# Comparing nanobody variants against YpeA

The target is the bacterial acetyltransferase YpeA.

Target sequence: MKIRPFQPADEAGVIALWQACGLTRPWNDPHRDIQRKLGEQPELFLVATGADGALLGSAMVGFDGHRGWVYYLAVSPDHRRMAIGRALMHEAERLLTERGCPKINLLVRSSNAEVVAFYRRLGYTQDDVISLGRRLIHDT

Starting nanobody, numbered sequentially along the chain: QLQLVESGGGLVQAGGSLRLSCTASGSIHVMGWFRQGPGKEREFVAYIFPESGTIYYADSVKGRFTISRDNAKNTLYLQMNSLKSEDTAVYYCAAISPRRIGRMVWGKGTRVTVSS

Modelled complex:
């Protein structure tokens, strides 16, 4: 298994993976999300590949100067989810630590107990905060 | 096992047109065209998610190339108009089956040469 930056040829496979993992939403265009990320720290947009080149997972990582963020953590349903997910998060932590990032934040839907349990096993804890958002650009 | 059979490559003068086709032997989650020019890395050209009908184009071909699909024949087409010398490449059909999302299957490729 190799973890490397996303390349443009990966896009169709990555979007297919996101759809299979239930990570795409009708109001977000995944192609536009990728295009925006390629303009912002593209070296932190990670893919995990098998020995035969099969796409095993993704993680979209960013540092905003205050905190690190992980979006689109996806693992192929055909493969070992915990081991691949752990490897992606360890690489994200390494890359962000190298940049002087002191803390990673991420958001998980409250109904997704399996994903919450995964992050807790990696040492992530729930912050005492409320997440608020406002739509600025409509992809659809 | 998903298999892809493509055709339609050839030699064409700049400004000309070609139509590529690719027939798939099974169910498709995503299907598209990629290309590799001399000394360059493989890049996507256009792809479609057949269930939703959503289509994506690379910026370099948008407005000149049109992807379309015949669902009854399980066949993908790439209409290439206003061809330029930089469009010279081996064009590959590629697809992902819903049964193996992590695995892209590739065709053998068809050569397109655009002469000036």
């Amino acid at each position: 298994m190799k973890i490397r930056p996303f390349q443009p040829a990966d896009e169709a496979g990555v979007i297919a993976l996101w759809q299979a993992c239930g990570l795409t939403r009708p109001w977000n265009d995944p192609h536009r999300d990728i295009q925006r990320k390629l303009g912002e720290q593209p070296e932190l947009f990670l893919v995990a590949t098998g020995a035969d080149g099969a796409l095993l997972g993704s993680a979209m990582v960013g540092f905003d100067g205050h905190r690190g963020w992980v979006y689109y953590l996806a693992v192929s349903p055909d493969h070992r989810r915990m081991a691949i997910g752990r490897a992606l998060m360890h690489e994200a932590e390494r890359l962000l630590t190298e940049r002087g990032c002191p803390k990673i934040n991420l958001l998980v839907r409250s109904s997704n107990a399996e994903v919450v349990a995964f992050y807790r096993r990696l040492g992530y804890t729930q912050d005492d905060v409320i997440s608020l958002g406002r739509r600025l650009i409509h992809d659809t | 096992q998903l298999q892809l059979v493509e055709s339609g490559g050839g030699l064409v003068q700049a400004g000309g047109s070609l139509r590529l086709s690719c027939t798939a032997s099974g169910s498709i989650h995503v299907m598209g065209w990629f290309r590799q020019g001399p000394g360059k890395e493989r890049e996507f050209v256009a792809y479609i998610f057949p269930e939703s009908g959503t289509i994506y184009y690379a910026d370099s071909v948008k407005g000149r190339f049109t992807i379309s699909r015949d669902n009854a024949k399980n066949t993908l087409y790439l209409q290439m108009n206003s061809l330029k010398s930089e469009d010279t490449a081996v064009y590959y059909c590629a697809a992902i089956s819903p049964r193996r999302i992590g695995r892209m299957v590739w065709g053998k490729g068809t050569r397109v040469t655009v002469s000036s």

Every structure and outcome here reflects a computer model's view of the interface, with nothing measured in a lab.

## 1. What does V30I+R99S do?

This mutant is a poorer predicted binder than the start, which remains the baseline. It enlarges a side chain in the nanobody's first binding loop, CDR1, and removes a positive charge from the third, CDR3. Neither design is placed reliably on the target, so contacts cannot explain the difference.

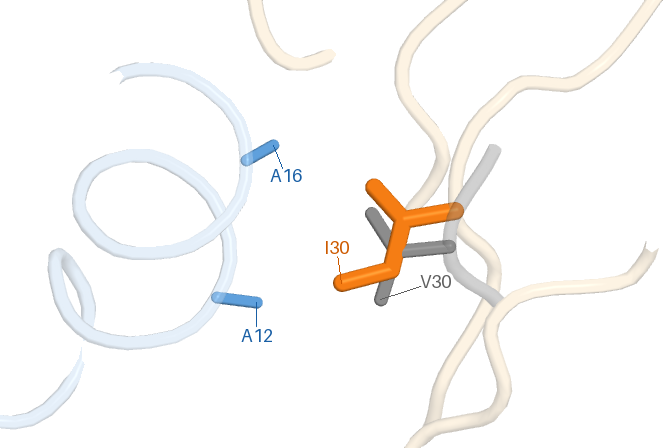
V30I near target A12 and A16, with the old side chain gray, the new one orange and target residues blue. Dashes in these pictures mark polar contacts in a single prediction; the description keeps to bonds found in a majority of the models.

## 2. How does R103H fare?

R103H is a far better predicted binder and becomes the baseline. The nanobody now has a credible modelled position, although its new CDR3 histidine only grazes D52 in a target loop. With so little contact, the benefit may come from removing a long, charged arginine that fits poorly here.

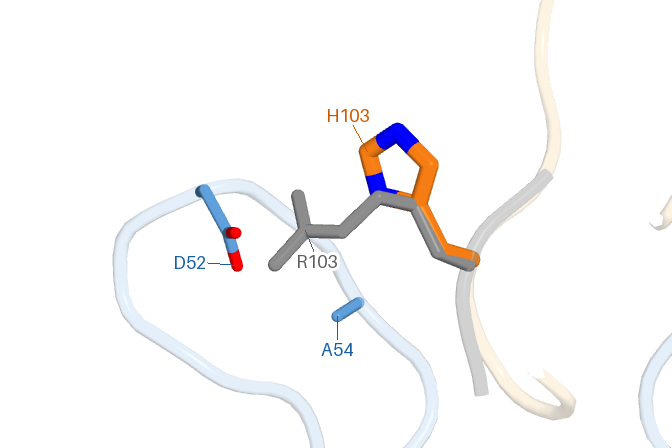
R103H beside target D52 and A54.

## 3. What happens with I101M?

The mutant is expected to be a much weaker binder. In the baseline, CDR3's I101 rests against L17 and A20 on a target helix, but with methionine the whole placement becomes uncertain. Both side chains are hydrophobic, which suggests that this patch also cares about shape: isoleucine is compact and branched, methionine long and flexible.

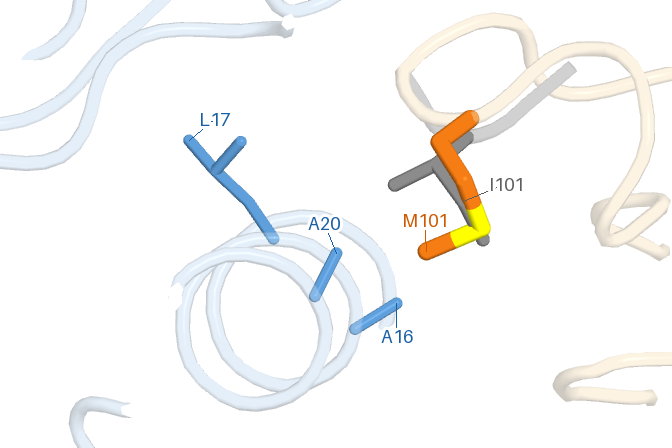
I101M with target A16, L17 and A20.

## 4. Where does F49H rank?

F49H is far inferior by the score. The baseline's F49, in CDR2, lies against I15, A16 and Q19 of the same target helix, whereas the mutant has no dependable fit. Histidine keeps a ring, but a smaller, more polar one that probably suits this largely nonpolar surface less well.

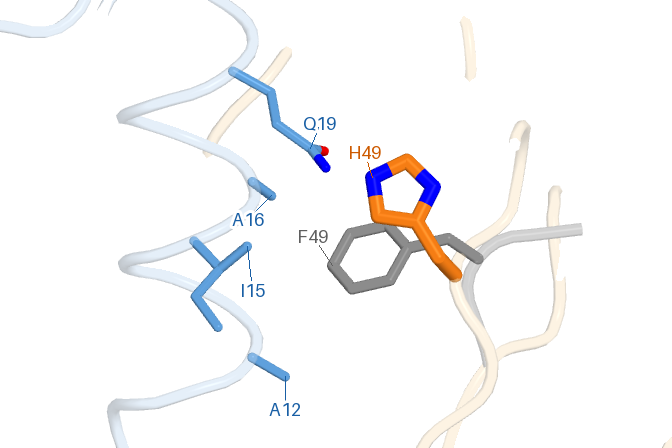
F49H laid onto the baseline's pose, with target A12, I15, A16 and Q19.

## 5. What is the effect of Y47Q?

It gives a much poorer predicted binder. Nanobody Y47, at the edge of CDR2, hydrogen-bonds to target E11 and presses against E11 and A12. With glutamine, no convincing complex emerges. An amide can form hydrogen bonds too, but probably cannot replace tyrosine's reach and broad ring.

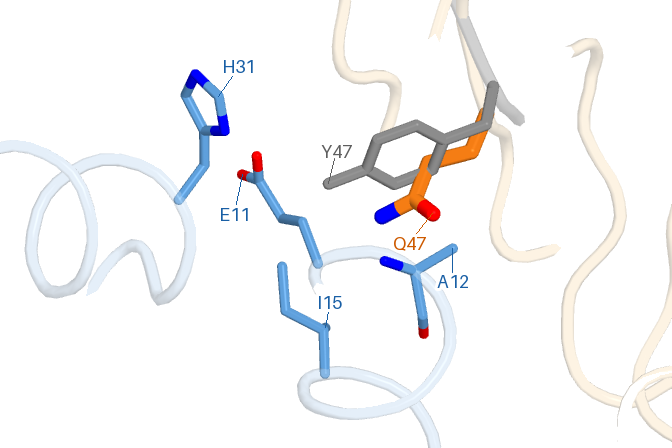
Y47Q among target E11, A12, I15 and H31.

## 6. How does E51Q compare?

E51Q is superior by the score and joins R103H in the baseline. Neither side chain at this CDR2 position makes lasting contact with YpeA, so contacts do not explain the gain. Shedding a negative charge might help at a site with several acidic residues, though that is conjecture.

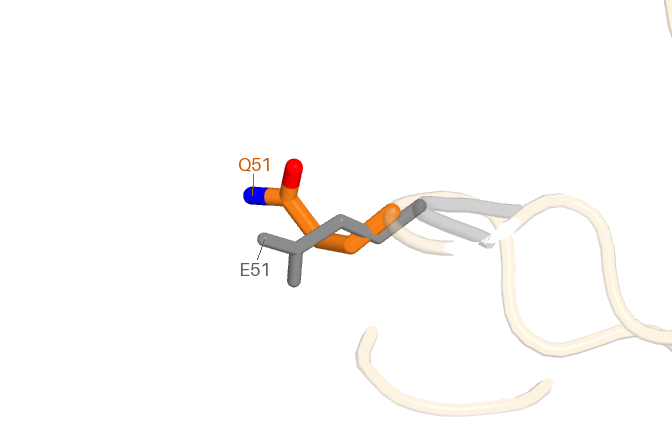
E51Q, with no target residue close enough to draw.

## 7. What does G102H do?

The result is a far poorer predicted binder. The baseline's G102, in CDR3, forms a hydrogen bond between its own backbone and that of L55 in a target loop. With histidine, the nanobody cannot be positioned with confidence. Glycine's lack of a side chain may be what lets the two backbones meet.

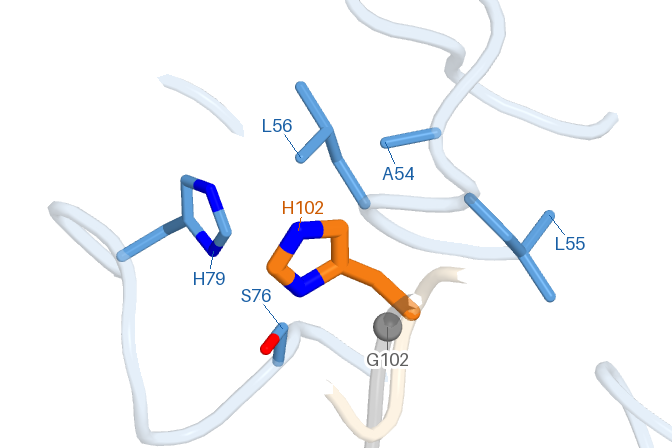
G102H with target A54, L55, L56, S76 and H79.

## 8. How does Y56H fare?

By the score, Y56H is far inferior. Nanobody Y56, flanking CDR2, hydrogen-bonds to target D29 and leans on both D29 and H31. The shorter histidine keeps only the H31 contact, and nanobody F49 also loses touch with target A16. The disturbance therefore seems to extend beyond the changed position.

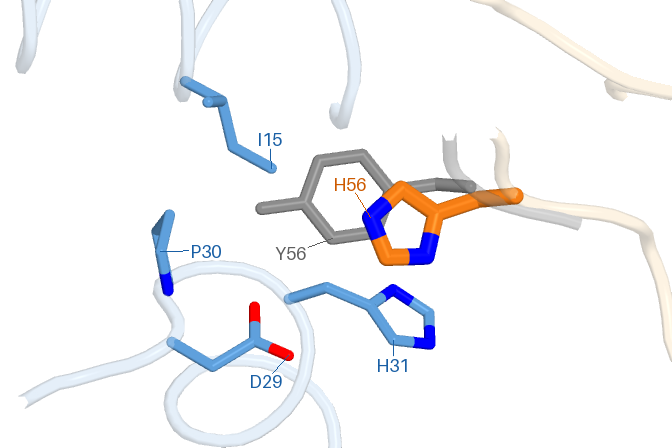
Y56H near target I15, D29, P30 and H31.

## 9. What happens with Y56N?

It is about level with the baseline by the score, so tyrosine stays. Like histidine, the small, polar asparagine gives up target D29 and still touches H31. Losing D29 therefore cannot by itself explain the Y56H result, which may owe more to how histidine fits or to its effect on nanobody F49.

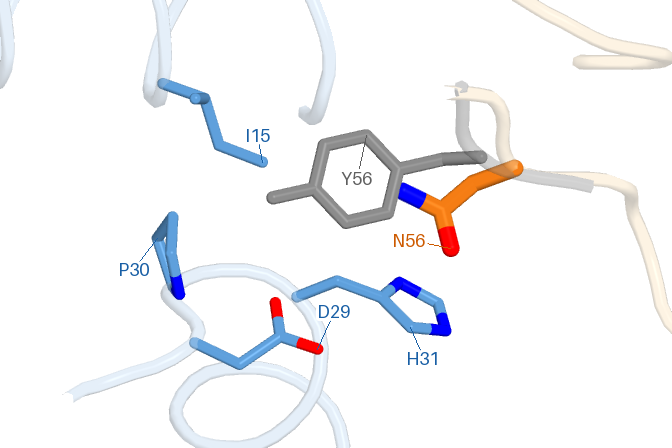
Y56N near target I15, D29, P30 and H31.

## 10. Where does G102L rank?

G102L is expected to be a far weaker binder. The baseline's backbone bond to target L55 gives way to an uncertain placement. Nonpolar leucine and polar histidine both do badly here, which points to a shortage of room.

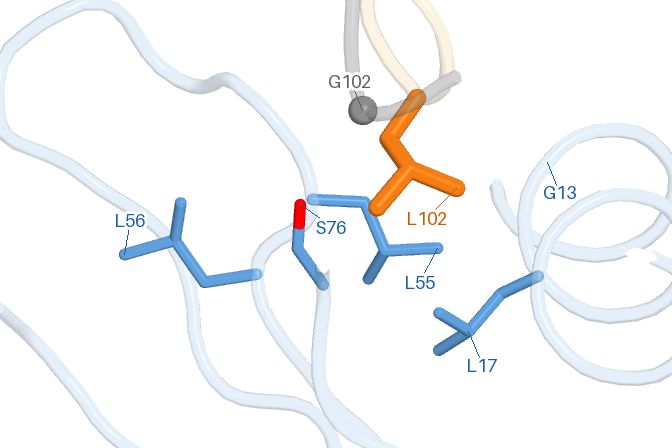
G102L with target G13, L17, L55, L56 and S76.

## 11. What is the effect of I96N+G102T?

The pair makes a much poorer predicted binder. In the baseline's CDR3, I96 only brushes target G13 and A16, while G102 bonds to the backbone of target L55. The mutant has no reliable arrangement. Crowding by threonine would fit the other glycine replacements, but making position 96 polar may contribute too.

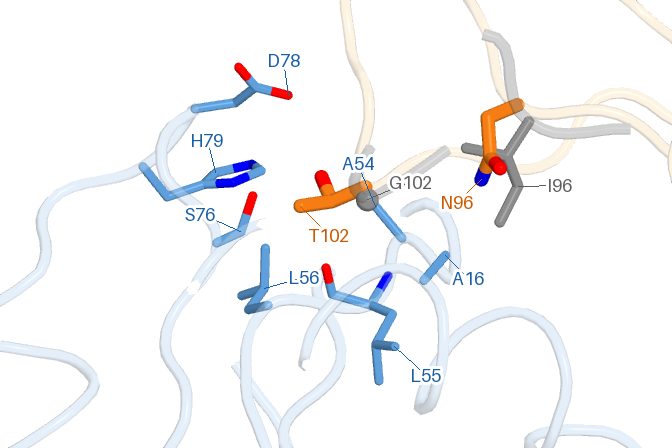
I96N+G102T laid onto the baseline's pose, with target A16, A54, L55, L56, S76, D78 and H79.

## 12. How does F49D+I101L compare?

This mutant is far inferior by the score, and its position on YpeA is unresolved. Aspartate brings a charge where phenylalanine covered target I15, A16 and Q19, while leucine moves the branch point of the side chain facing target L17 and A20. Burying a charge is usually costly, but the two effects cannot be separated.

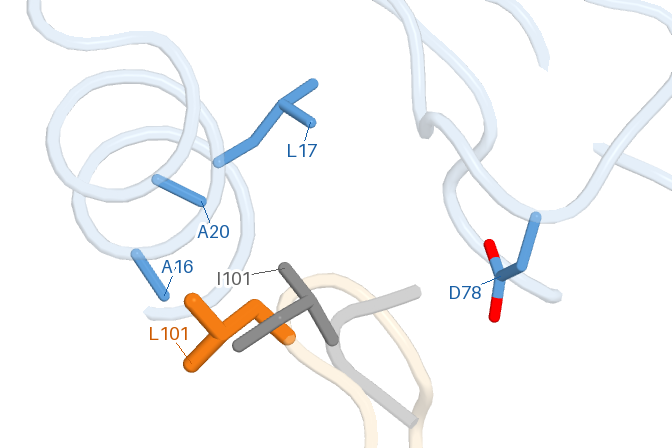
The I101L change with target A16, L17, A20 and D78.

## 13. What does H29V+Y56N do?

It yields a better predicted binder, and both changes enter the baseline. In CDR1, valine keeps histidine's contact with target A16 but drops its hydrogen bond to Q19. Nanobody N56 gives up target D29 and now hydrogen-bonds to H31 as well as touching it.

Elsewhere, nanobody V30 gains contact with target A12, the I101 backbone bonds to target S76, and nanobody F44 leaves target E11. Since Y56N alone makes little difference, H29V appears to supply the gain, at least alongside asparagine. Perhaps a compact, nonpolar residue lets the loops settle differently against the helix.

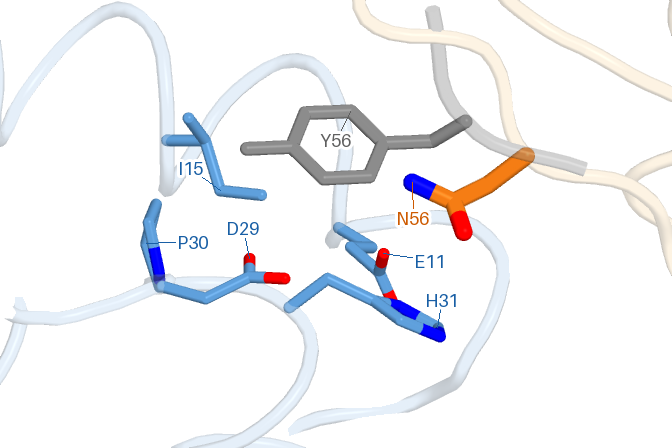
The Y56N change with target E11, I15, D29, P30 and H31.

## 14. How does F49W+I101M fare?

A much weaker binder is expected. The baseline's F49 and I101 cover the target helix at I15, A16, L17, Q19 and A20, while the mutant finds no trustworthy fit. I101M is already damaging alone in an earlier baseline, so this says little about whether the bulkier tryptophan is tolerated.

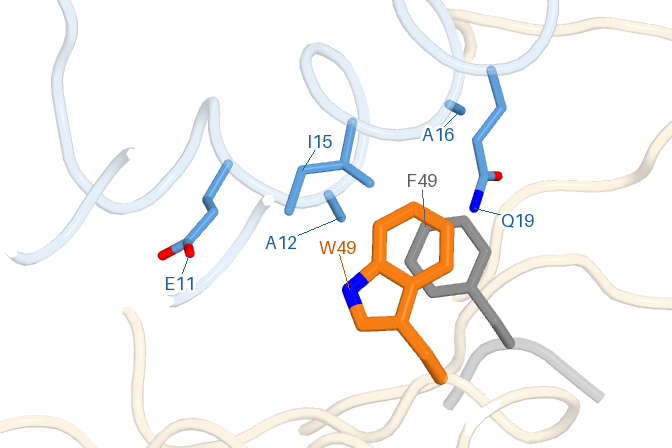
The F49W change with target E11, A12, I15, A16 and Q19.

## 15. What happens with N56Y+I101V?

The mutant is inferior by the score. Tyrosine still touches target H31 but hydrogen-bonds to D29 instead. Valine retains the contacts with target L17 and A20, while its backbone bond moves from target S76 to D78, and nanobody V30 loses target A12. Valine branches like isoleucine, which may preserve the packing, but either change could account for the decline.

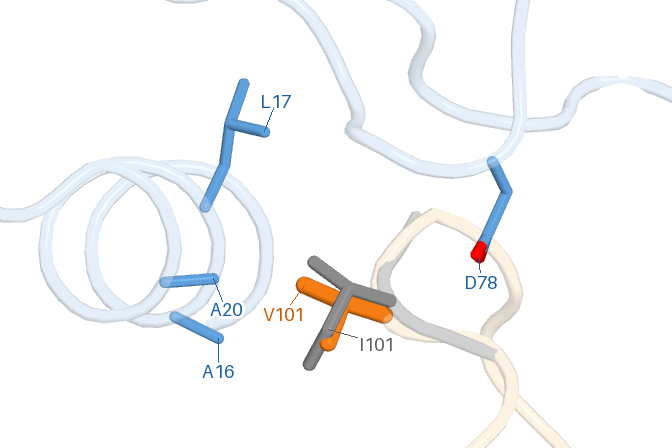
The I101V change with target A16, L17, A20 and D78.

## 16. Where does F49L+N56T rank?

It is a far poorer predicted binder, with no well-defined placement. Leucine removes the flat ring that meets target I15, A16 and Q19, and threonine replaces the amide at the position bonded to target H31. Losing the ring is a plausible cause, although neither change is tested alone.

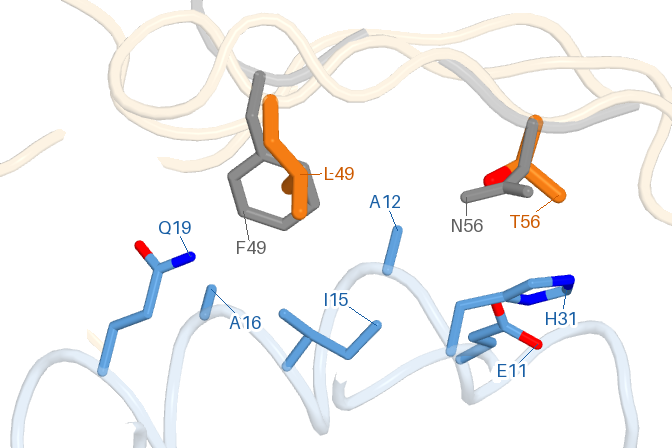
F49L+N56T laid onto the baseline's pose, with target E11, A12, I15, A16, Q19 and H31.

## What does YpeA want from a binder?

The top-ranked design is mutant 13, which carries H29V+E51Q+Y56N+R103H. It is a far better predicted binder than the start, with an interface modelled at moderate confidence.

Its sequence: QLQLVESGGGLVQAGGSLRLSCTASGSIVVMGWFRQGPGKEREFVAYIFPQSGTINYADSVKGRFTISRDNAKNTLYLQMNSLKSEDTAVYYCAAISPRRIGHMVWGKGTRVTVSS

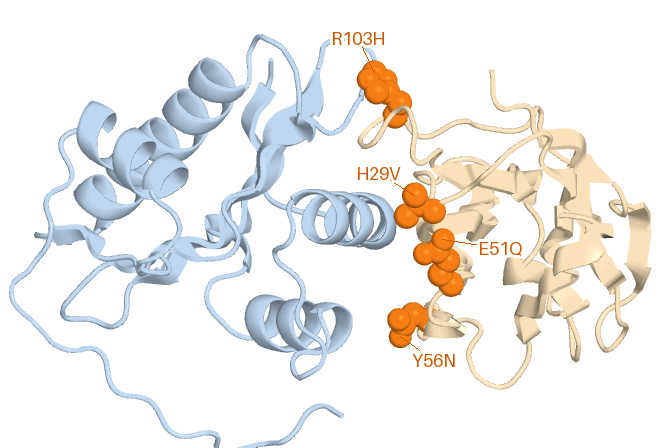
The final complex, with YpeA pale blue, the nanobody pale orange and the side chains of H29V+E51Q+Y56N+R103H as orange spheres.

The predictions favor well-fitted hydrophobic cover for the target helix: phenylalanine at nanobody position 49 against I15, A16 and Q19, isoleucine at 101 against L17 and A20, and tyrosine at 47, which also hydrogen-bonds to E11. Nanobody V29, V30 and F34 extend that cover to target A16, A12 and A9, respectively.

At the neighbouring target loop, they favor glycine at nanobody position 102 for the backbone bond to L55, and histidine over arginine at 103, beside target A54. Neutral glutamine is preferred to glutamate at 51. At 56, asparagine suits target H31 and tyrosine is comparable in the one direct comparison, while histidine ranks far lower.

The changes to avoid, by these predictions, are adding a side chain at 102, putting methionine at 101, and trading the aromatic residues at 47 or 49 for smaller, polar ones.